# A minibinder against the sheet edge of a Micrococcales protein

The surface covered by the binder consisted of an exposed β-strand edge, the loop leading into it and the helices alongside. It offered backbone groups for hydrogen bonding next to a patch of aromatic and aliphatic side chains, with charged residues around the rim. This surface belonged to a large polyvalent protein associated domain-containing protein from Micrococcales, and the sequence used may represent a single domain.

Target sequence: MEPFEFTVDGEIFRVSERIQHDGRMSYDFAWLNGPADGSYGYTLGCSPLGARMTREELVESGRGFASSFYEPGGIGEEDFPEHVAKRAR

Starting minibinder, 68 residues: HIEYRKSTDYDPEIGRVSVDMTGVDDGGMELTIEIYAAVADLEQAERIAAHLLVPARELLELAFRLLQ

Predicted complex (target, then binder):
Amino acid sequence: MEPFEFTVDGEIFRVSERIQHDGRMSYDFAWLNGPADGSYGYTLGCSPLGARMTREELVESGRGFASSFYEPGGIGEEDFPEHVAKRAR
Amino acid sequence: HIEYRKSTDYDPEIGRVSVDMTGVDDGGMELTIEIYAAVADLEQAERIAAHLLVPARELLELAFRLLQ
């Protein structure tokens, strides 16, 4: 699929597909308005045994990543408190 | 019955730490998560890498649920 952006609870992600050297599909998640000027993100790699994620599944993965970051006791409060303070409501 | 493997990498030249985790479920599906973060020094890298293990595992388990 083409790279795309999505927003979940104000958090903006960009997802792009990449085929690894062994044929596995990877999805690179860039958190565009995330901590450290977008330098906090992840890659999800799938087995070539037909594992492909739909757009909806990719959005759910990103939602989980942001949710884990902002949870009480999560990495946001512990390691990126300035970012959490800026996003406080 | 998910078998987990993990590793951590720190690159001081670009100021980045990452945690890699791989899981294989009962059906033979293999998924990999790499979470990365910008860090200022080794001490922060070690602290953040330790903290990344929880979200890496949670994200990996979520991916298994989504792909069923």

All structures and binding outcomes described here were computed by a model, and none was measured.

In the starting complex, the binder's third strand, from Glu30 to Ala37, paired with the target strand running from Gly41 to Ser47. The binder's helix covered the adjoining surface, where its Arg47 and His51 met target Asp79. Each step introduced one mutation into the working design, meaning the best design so far, and the variant took its place only if it ranked higher.

## The edges of the interface

Step 1 introduced A37W at one end of the binder's pairing strand, where alanine had rested against target Tyr40. Compared with the working design, the mutation was predicted to reduce affinity, and it was not kept. The tryptophan reached beyond Tyr40 to target Ile75, Asp79 and Phe80. More contact did not mean a better fit, probably because the indole ring was too bulky to settle there without strain.

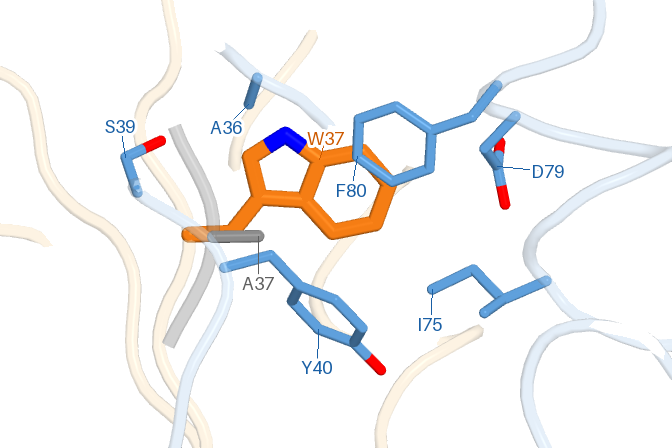
The A37W site, with the old side chain in gray, the new one in orange and target residues, including Tyr40, Ile75, Asp79 and Phe80, in blue. Here and below, any dashes link polar atoms that lie close in one sampled model; the text counts only contacts that most of the models share.

Step 2 made L66Y near the end of the binder's helix, where leucine had lain against target Glu57 and Glu60. The model reported essentially unaltered binding, so leucine stayed. Tyrosine touched the same glutamates, and binder Thr32 gained a hydrogen bond to the backbone of target Gly45. This polar rim apparently accommodated either side chain.

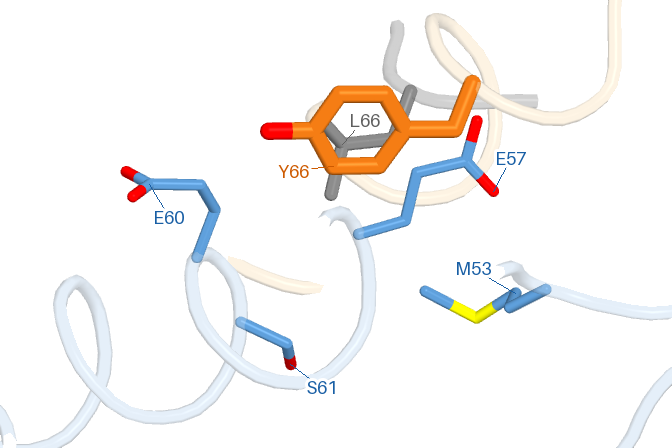
L66Y beside target Met53, Glu57, Glu60 and Ser61.

In step 3, E30K reversed a charge on the pairing strand. Binder Glu30 had formed a salt bridge with target Arg24 and a backbone hydrogen bond with target Ser47. Predicted binding by the variant trailed far behind that of the working design, and it was discarded. The model could not place the binder with confidence. A likely cause was that lysine replaced an attraction to Arg24 with a repulsion.

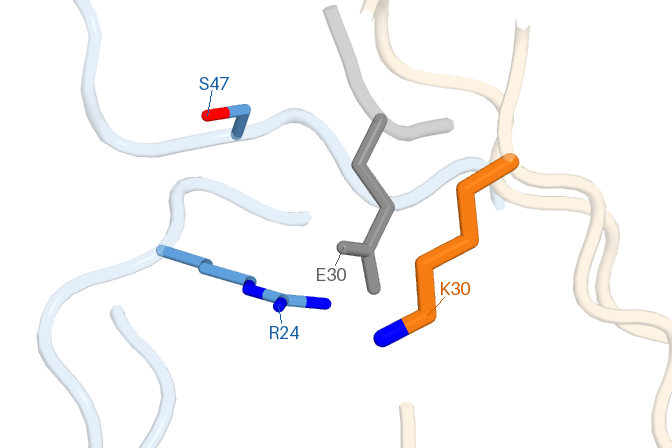
The E30K variant superimposed on the earlier design's pose, near target Arg24 and Ser47.

Step 4, E30Y, exchanged the same partner of target Arg24 for a neutral aromatic residue. This mutation was predicted to reduce affinity sharply, and glutamate was retained. The binder adopted a different pose, in which its Tyr30 had no lasting contact with the target. Because tyrosine carries no positive charge, loss of the salt bridge seemed a better explanation for both results than repulsion alone.

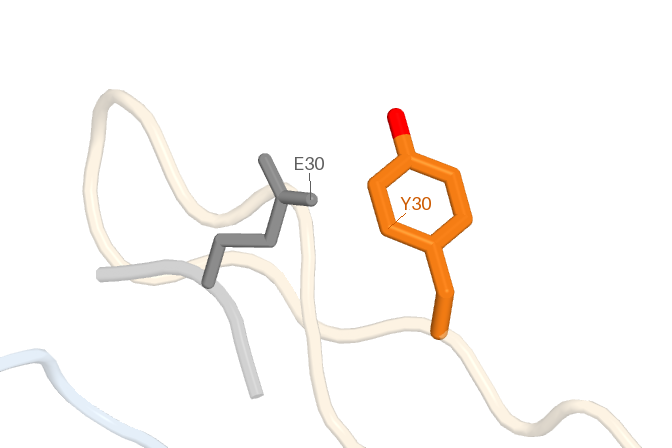
E30Y, with the earlier binder superimposed on the variant's pose and no target residue near enough to draw.

## The binder's helix

Step 5 introduced L59M on the face of the helix turned toward the target, where leucine had touched target Tyr42 and Phe65. The model indicated improved binding, and the variant became the working design. Methionine kept both aromatic neighbors and also reached target Ser61 and Gly64. Elsewhere, binder Thr32 gained a hydrogen bond to the backbone of target Gly45, and binder Leu66 met target Ser61. The longer, unbranched side chain probably followed the target helix more closely, reaching the space that glycine left open.

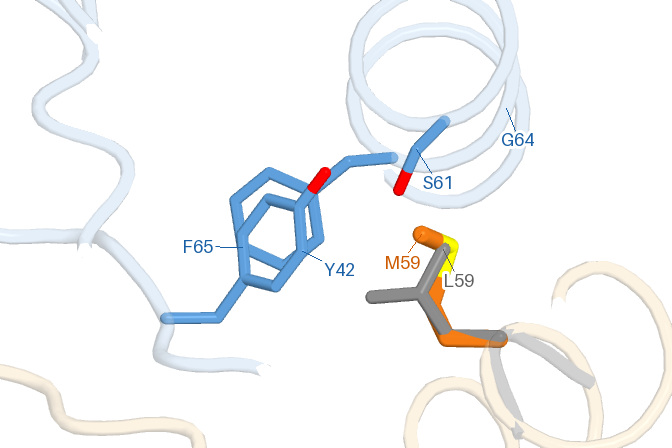
L59M among target Tyr42, Ser61, Gly64 and Phe65.

Step 6 made L62N about one helical turn farther along, where leucine had only grazed target Glu60, Ser61 and Gly64. Computed binding resembled that of the working design, which was left unchanged. Asparagine brushed Glu60 and Ser61, while binder Met59 lost its contact with Gly64. Position 62 seemed too lightly engaged for its polarity to matter much.

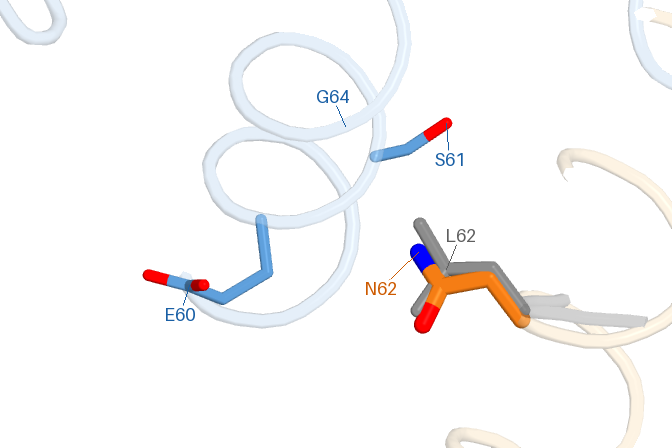
L62N next to target Glu60, Ser61 and Gly64.

In step 7, Q44E added a negative charge early in the binder's helix, where glutamine had made no consistent target contact. The mutation was predicted to preserve affinity and was not carried forward. Glutamate likewise found no partner, which probably explained the lack of effect.

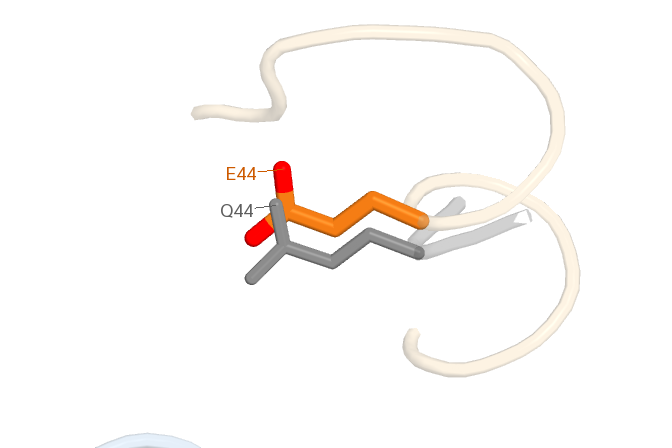
Q44E on the binder, with no target residue close enough to appear.

## The ends of the pairing strand

Step 8, E30I, placed a β-branched hydrophobic residue where binder Glu30 had engaged target Arg24 and Ser47. The model returned severely impaired binding, and the mutation was rejected. No reliable pose emerged. Isoleucine generally suits β-strands, but that preference apparently could not make up for the missing carboxylate. Basic, aromatic and aliphatic replacements had now all pointed to the importance of the salt bridge.

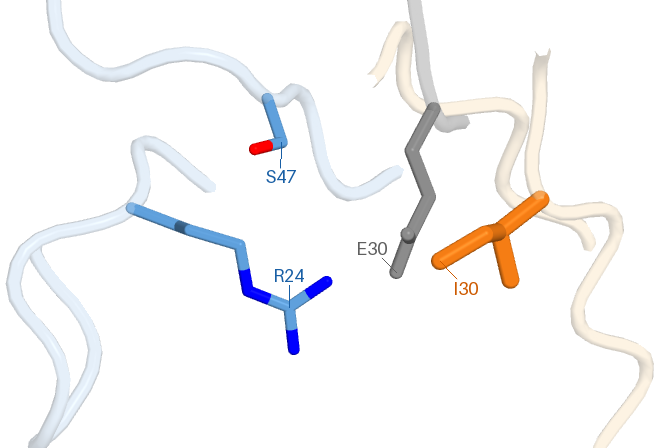
The E30I variant overlaid on the earlier design's pose, with target Arg24 and Ser47.

Step 9 introduced A37V, modestly enlarging the binder alanine that lay against target Tyr40. Predicted binding surpassed that of the working design, and Val37 was carried forward with Met59. Valine touched both Tyr40 and target Phe80. Nearby, binder Tyr36 gained a hydrogen bond to the backbone of target Phe29, and the backbone of binder Ala38 bonded to target Ser39. Tyr36 gave up its packing against target Ser39 and Tyr40, as did binder Leu66 against target Ser61. Tryptophan had also reached Phe80, so valine's advantage probably lay in doing so with a compact, strand-favoring shape.

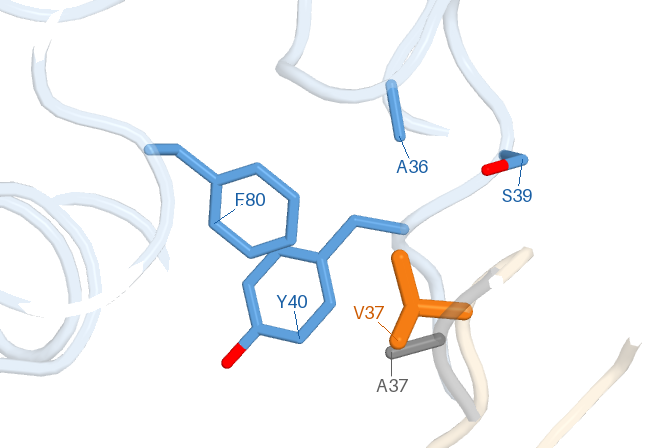
A37V beside target Ala36, Ser39, Tyr40 and Phe80.

Step 10, V37T, replaced a methyl group with a hydroxyl on the valine touching target Tyr40 and Phe80. The mutation was predicted to reduce affinity greatly, and valine remained. The pose was too uncertain for new contacts to be assigned. A polar group may have been less welcome against these aromatic rings, although one uncertain structure could not establish that.

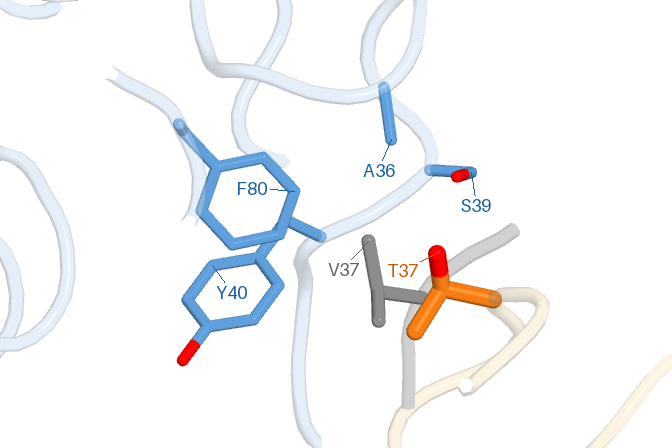
V37T with target Ala36, Ser39, Tyr40 and Phe80.

## The periphery of the interface

Step 11 repeated Q44E in the binder that now carried Met59 and Val37, where Gln44 still had no regular partner on the target. The model again gave essentially unaltered binding, and glutamine was kept. The glutamate did not engage the target, consistent with a position outside the binding surface.

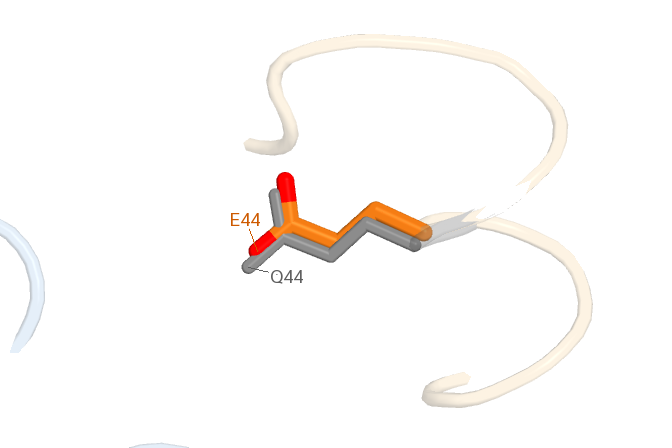
The Q44E site, with no target residue within drawing range.

Step 12 made K6A in the binder's first strand, removing a lysine that had no persistent contact with the target. Modelled binding exceeded that of the working design, and the mutation was adopted. Alanine made no such contact either, and packing was lost between binder Leu52 and target Tyr40 and between binder Ala63 and target Leu44. The contacts did not explain the gain, though an indirect effect on the binder's own fold was possible.

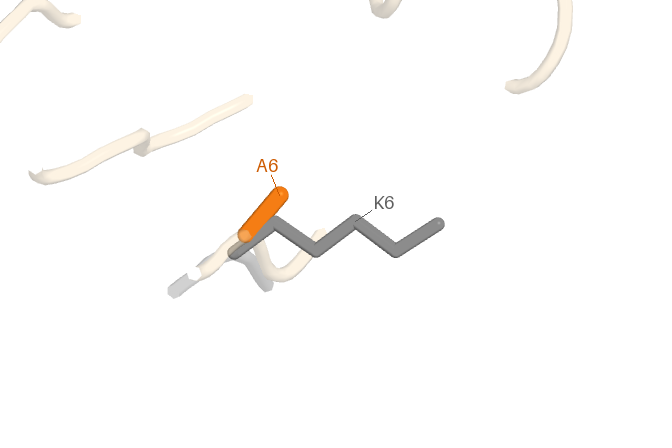
K6A on the binder, with no target residue near enough to show.

## Along the paired strands

In step 13, I33Q altered the middle of the binder's pairing strand, where isoleucine had nestled against target Tyr42 and Leu44. The mutation was predicted to lower affinity by a wide margin and was dropped. Glutamine only skimmed target Tyr42, Thr43 and Leu44. Binder Leu52, Ala63 and Leu66 regained contacts with target Tyr40, Leu44 and Ser61, respectively, but these did not compensate. The polar amide was probably a poor substitute for hydrophobic packing at the center of the interface.

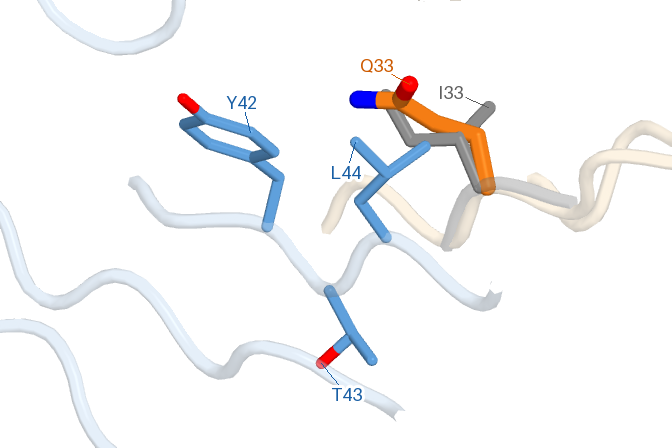
I33Q opposite target Tyr42, Thr43 and Leu44.

Step 14 applied V37T to the binder containing Ala6, in which valine still touched target Tyr40 and Phe80. The model showed binding to be about unchanged, and valine stayed. Threonine kept both aromatic contacts, presumably because its shape resembles that of valine, although binder Ile48 lost contact with Phe80. The contrast with step 10 suggested that a hydroxyl was not excluded from this site. The two backgrounds differed only by K6A, which may have made the design more tolerant, but the contacts did not reveal how.

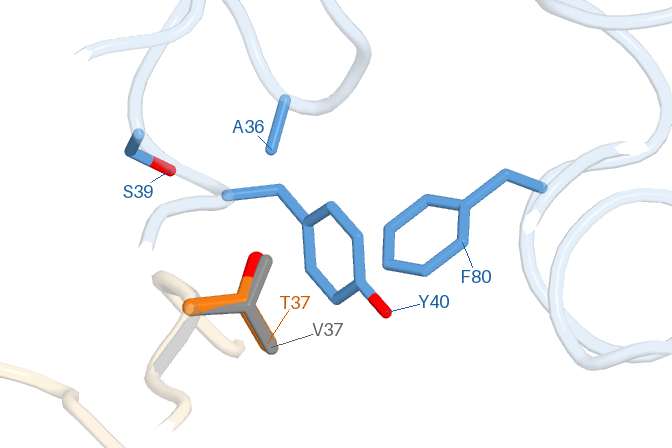
The V37T site near target Ala36, Ser39, Tyr40 and Phe80.

Step 15 introduced I35Y where the binder's isoleucine had fitted among target Tyr40, Tyr42 and Phe65. Computed binding fell far short of that of the working design, and isoleucine was retained. The binder moved to another pose, with its Tyr35 against target Tyr42 and Leu44. The aromatic cluster probably lacked room for a long, rigid ring with a polar tip.

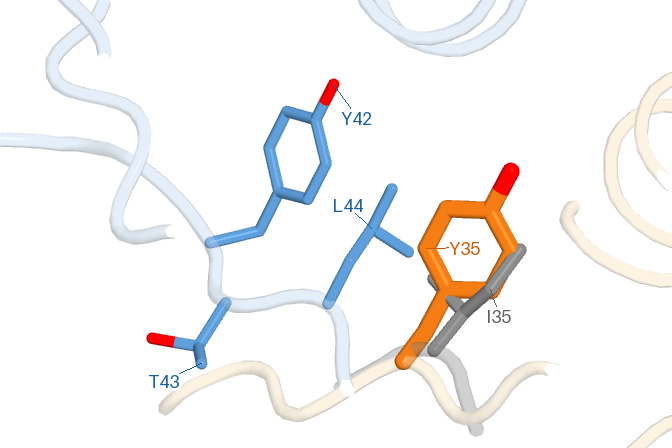
I35Y with target Tyr42, Thr43 and Leu44, showing the earlier binder overlaid on the variant's pose.

Step 16, L31K, put a positive charge where the binder's leucine had leaned on target Cys46. The mutation was predicted to leave affinity much as it was, and it was not adopted. Lysine traded that packing for a hydrogen bond to the backbone of target Ser47. Binder Glu30 exchanged its backbone pairing with Ser47 for a different hydrogen bond to the same residue, binder Thr32 lost a hydrogen bond to target Gly45, and binder Ala63 again touched target Leu44. These gains and losses may have roughly cancelled.

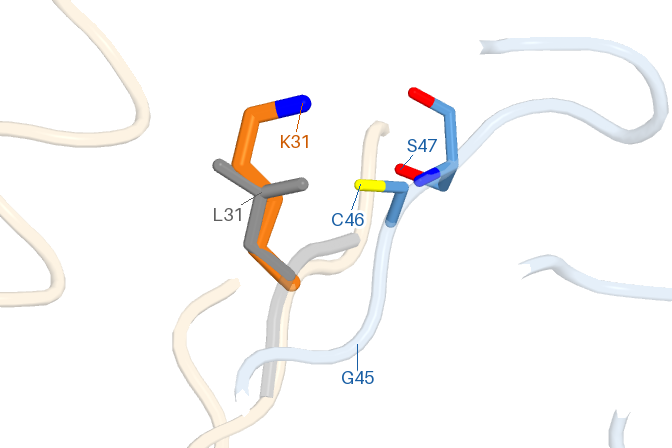
L31K alongside target Gly45, Cys46 and Ser47.

Step 17 made Y36H. Binder Tyr36 had paired through its backbone with target Gly41, rested against target Gly41 and Tyr42, and hydrogen-bonded to the backbone of target Phe29. The model indicated little change in binding, so tyrosine remained. Histidine preserved the pairing and packing but lost the bond to Phe29, which suggested that this bond contributed little.

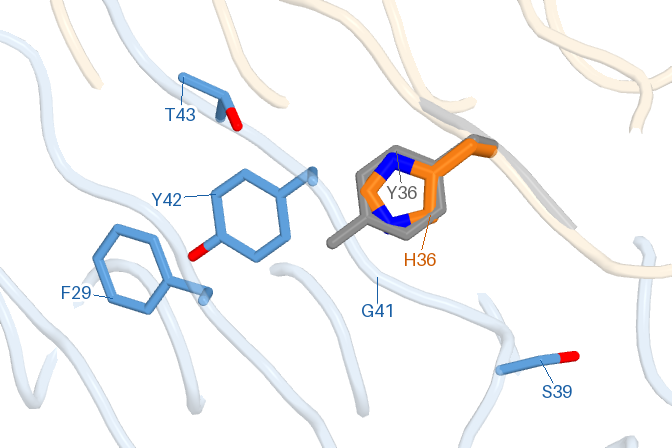
Y36H among target Phe29, Ser39, Gly41, Tyr42 and Thr43.

## The interface as a whole

The best design overall carried K6A, A37V and L59M. Its predicted binding was far better than that of the starting design, and its interface was modelled with confidence.

Final sequence: HIEYRASTDYDPEIGRVSVDMTGVDDGGMELTIEIYVAVADLEQAERIAAHLLVPAREMLELAFRLLQ

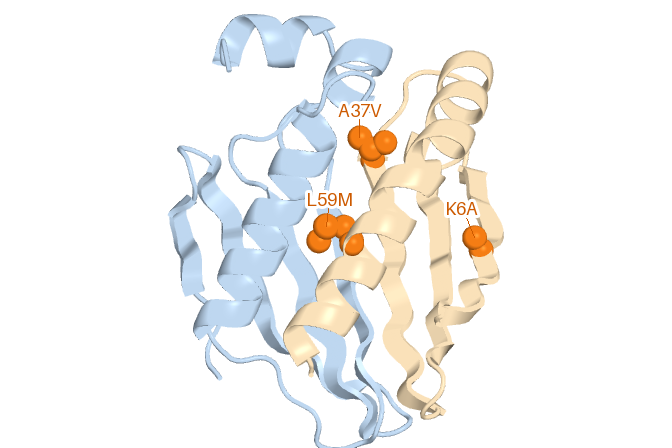
The whole final complex, with the target in pale blue, the binder in pale orange and the side chains that differ from the start as orange spheres.

The predictions favored a binder that extended the target's sheet, with backbone hydrogen bonds from binder positions 30, 32, 34 and 36 to target Ser47, Gly45, Thr43 and Gly41. Along that strand they favored glutamate at 30 opposite target Arg24, isoleucine at 33 against target Tyr42 and Leu44, and isoleucine at 35 within the aromatic cluster. Position 37 was best served by a compact β-branched residue against target Tyr40 and Phe80, with valine more dependable than threonine.

On the binder's helix, the model preferred flexible methionine to leucine at 59. Binder Arg47, Ile48 and His51 remained around target Asp79, although their contributions were not tested. Away from the target, alanine was favored over lysine at binder position 6, for reasons that remained unclear. Binder positions 31, 36, 44, 62 and 66 tolerated the replacements tried without benefiting from them.

The binder changes to avoid, according to the predictions, were removing the carboxylate at 30, putting a polar side chain at 33 and forcing a large aromatic ring into 35 or 37.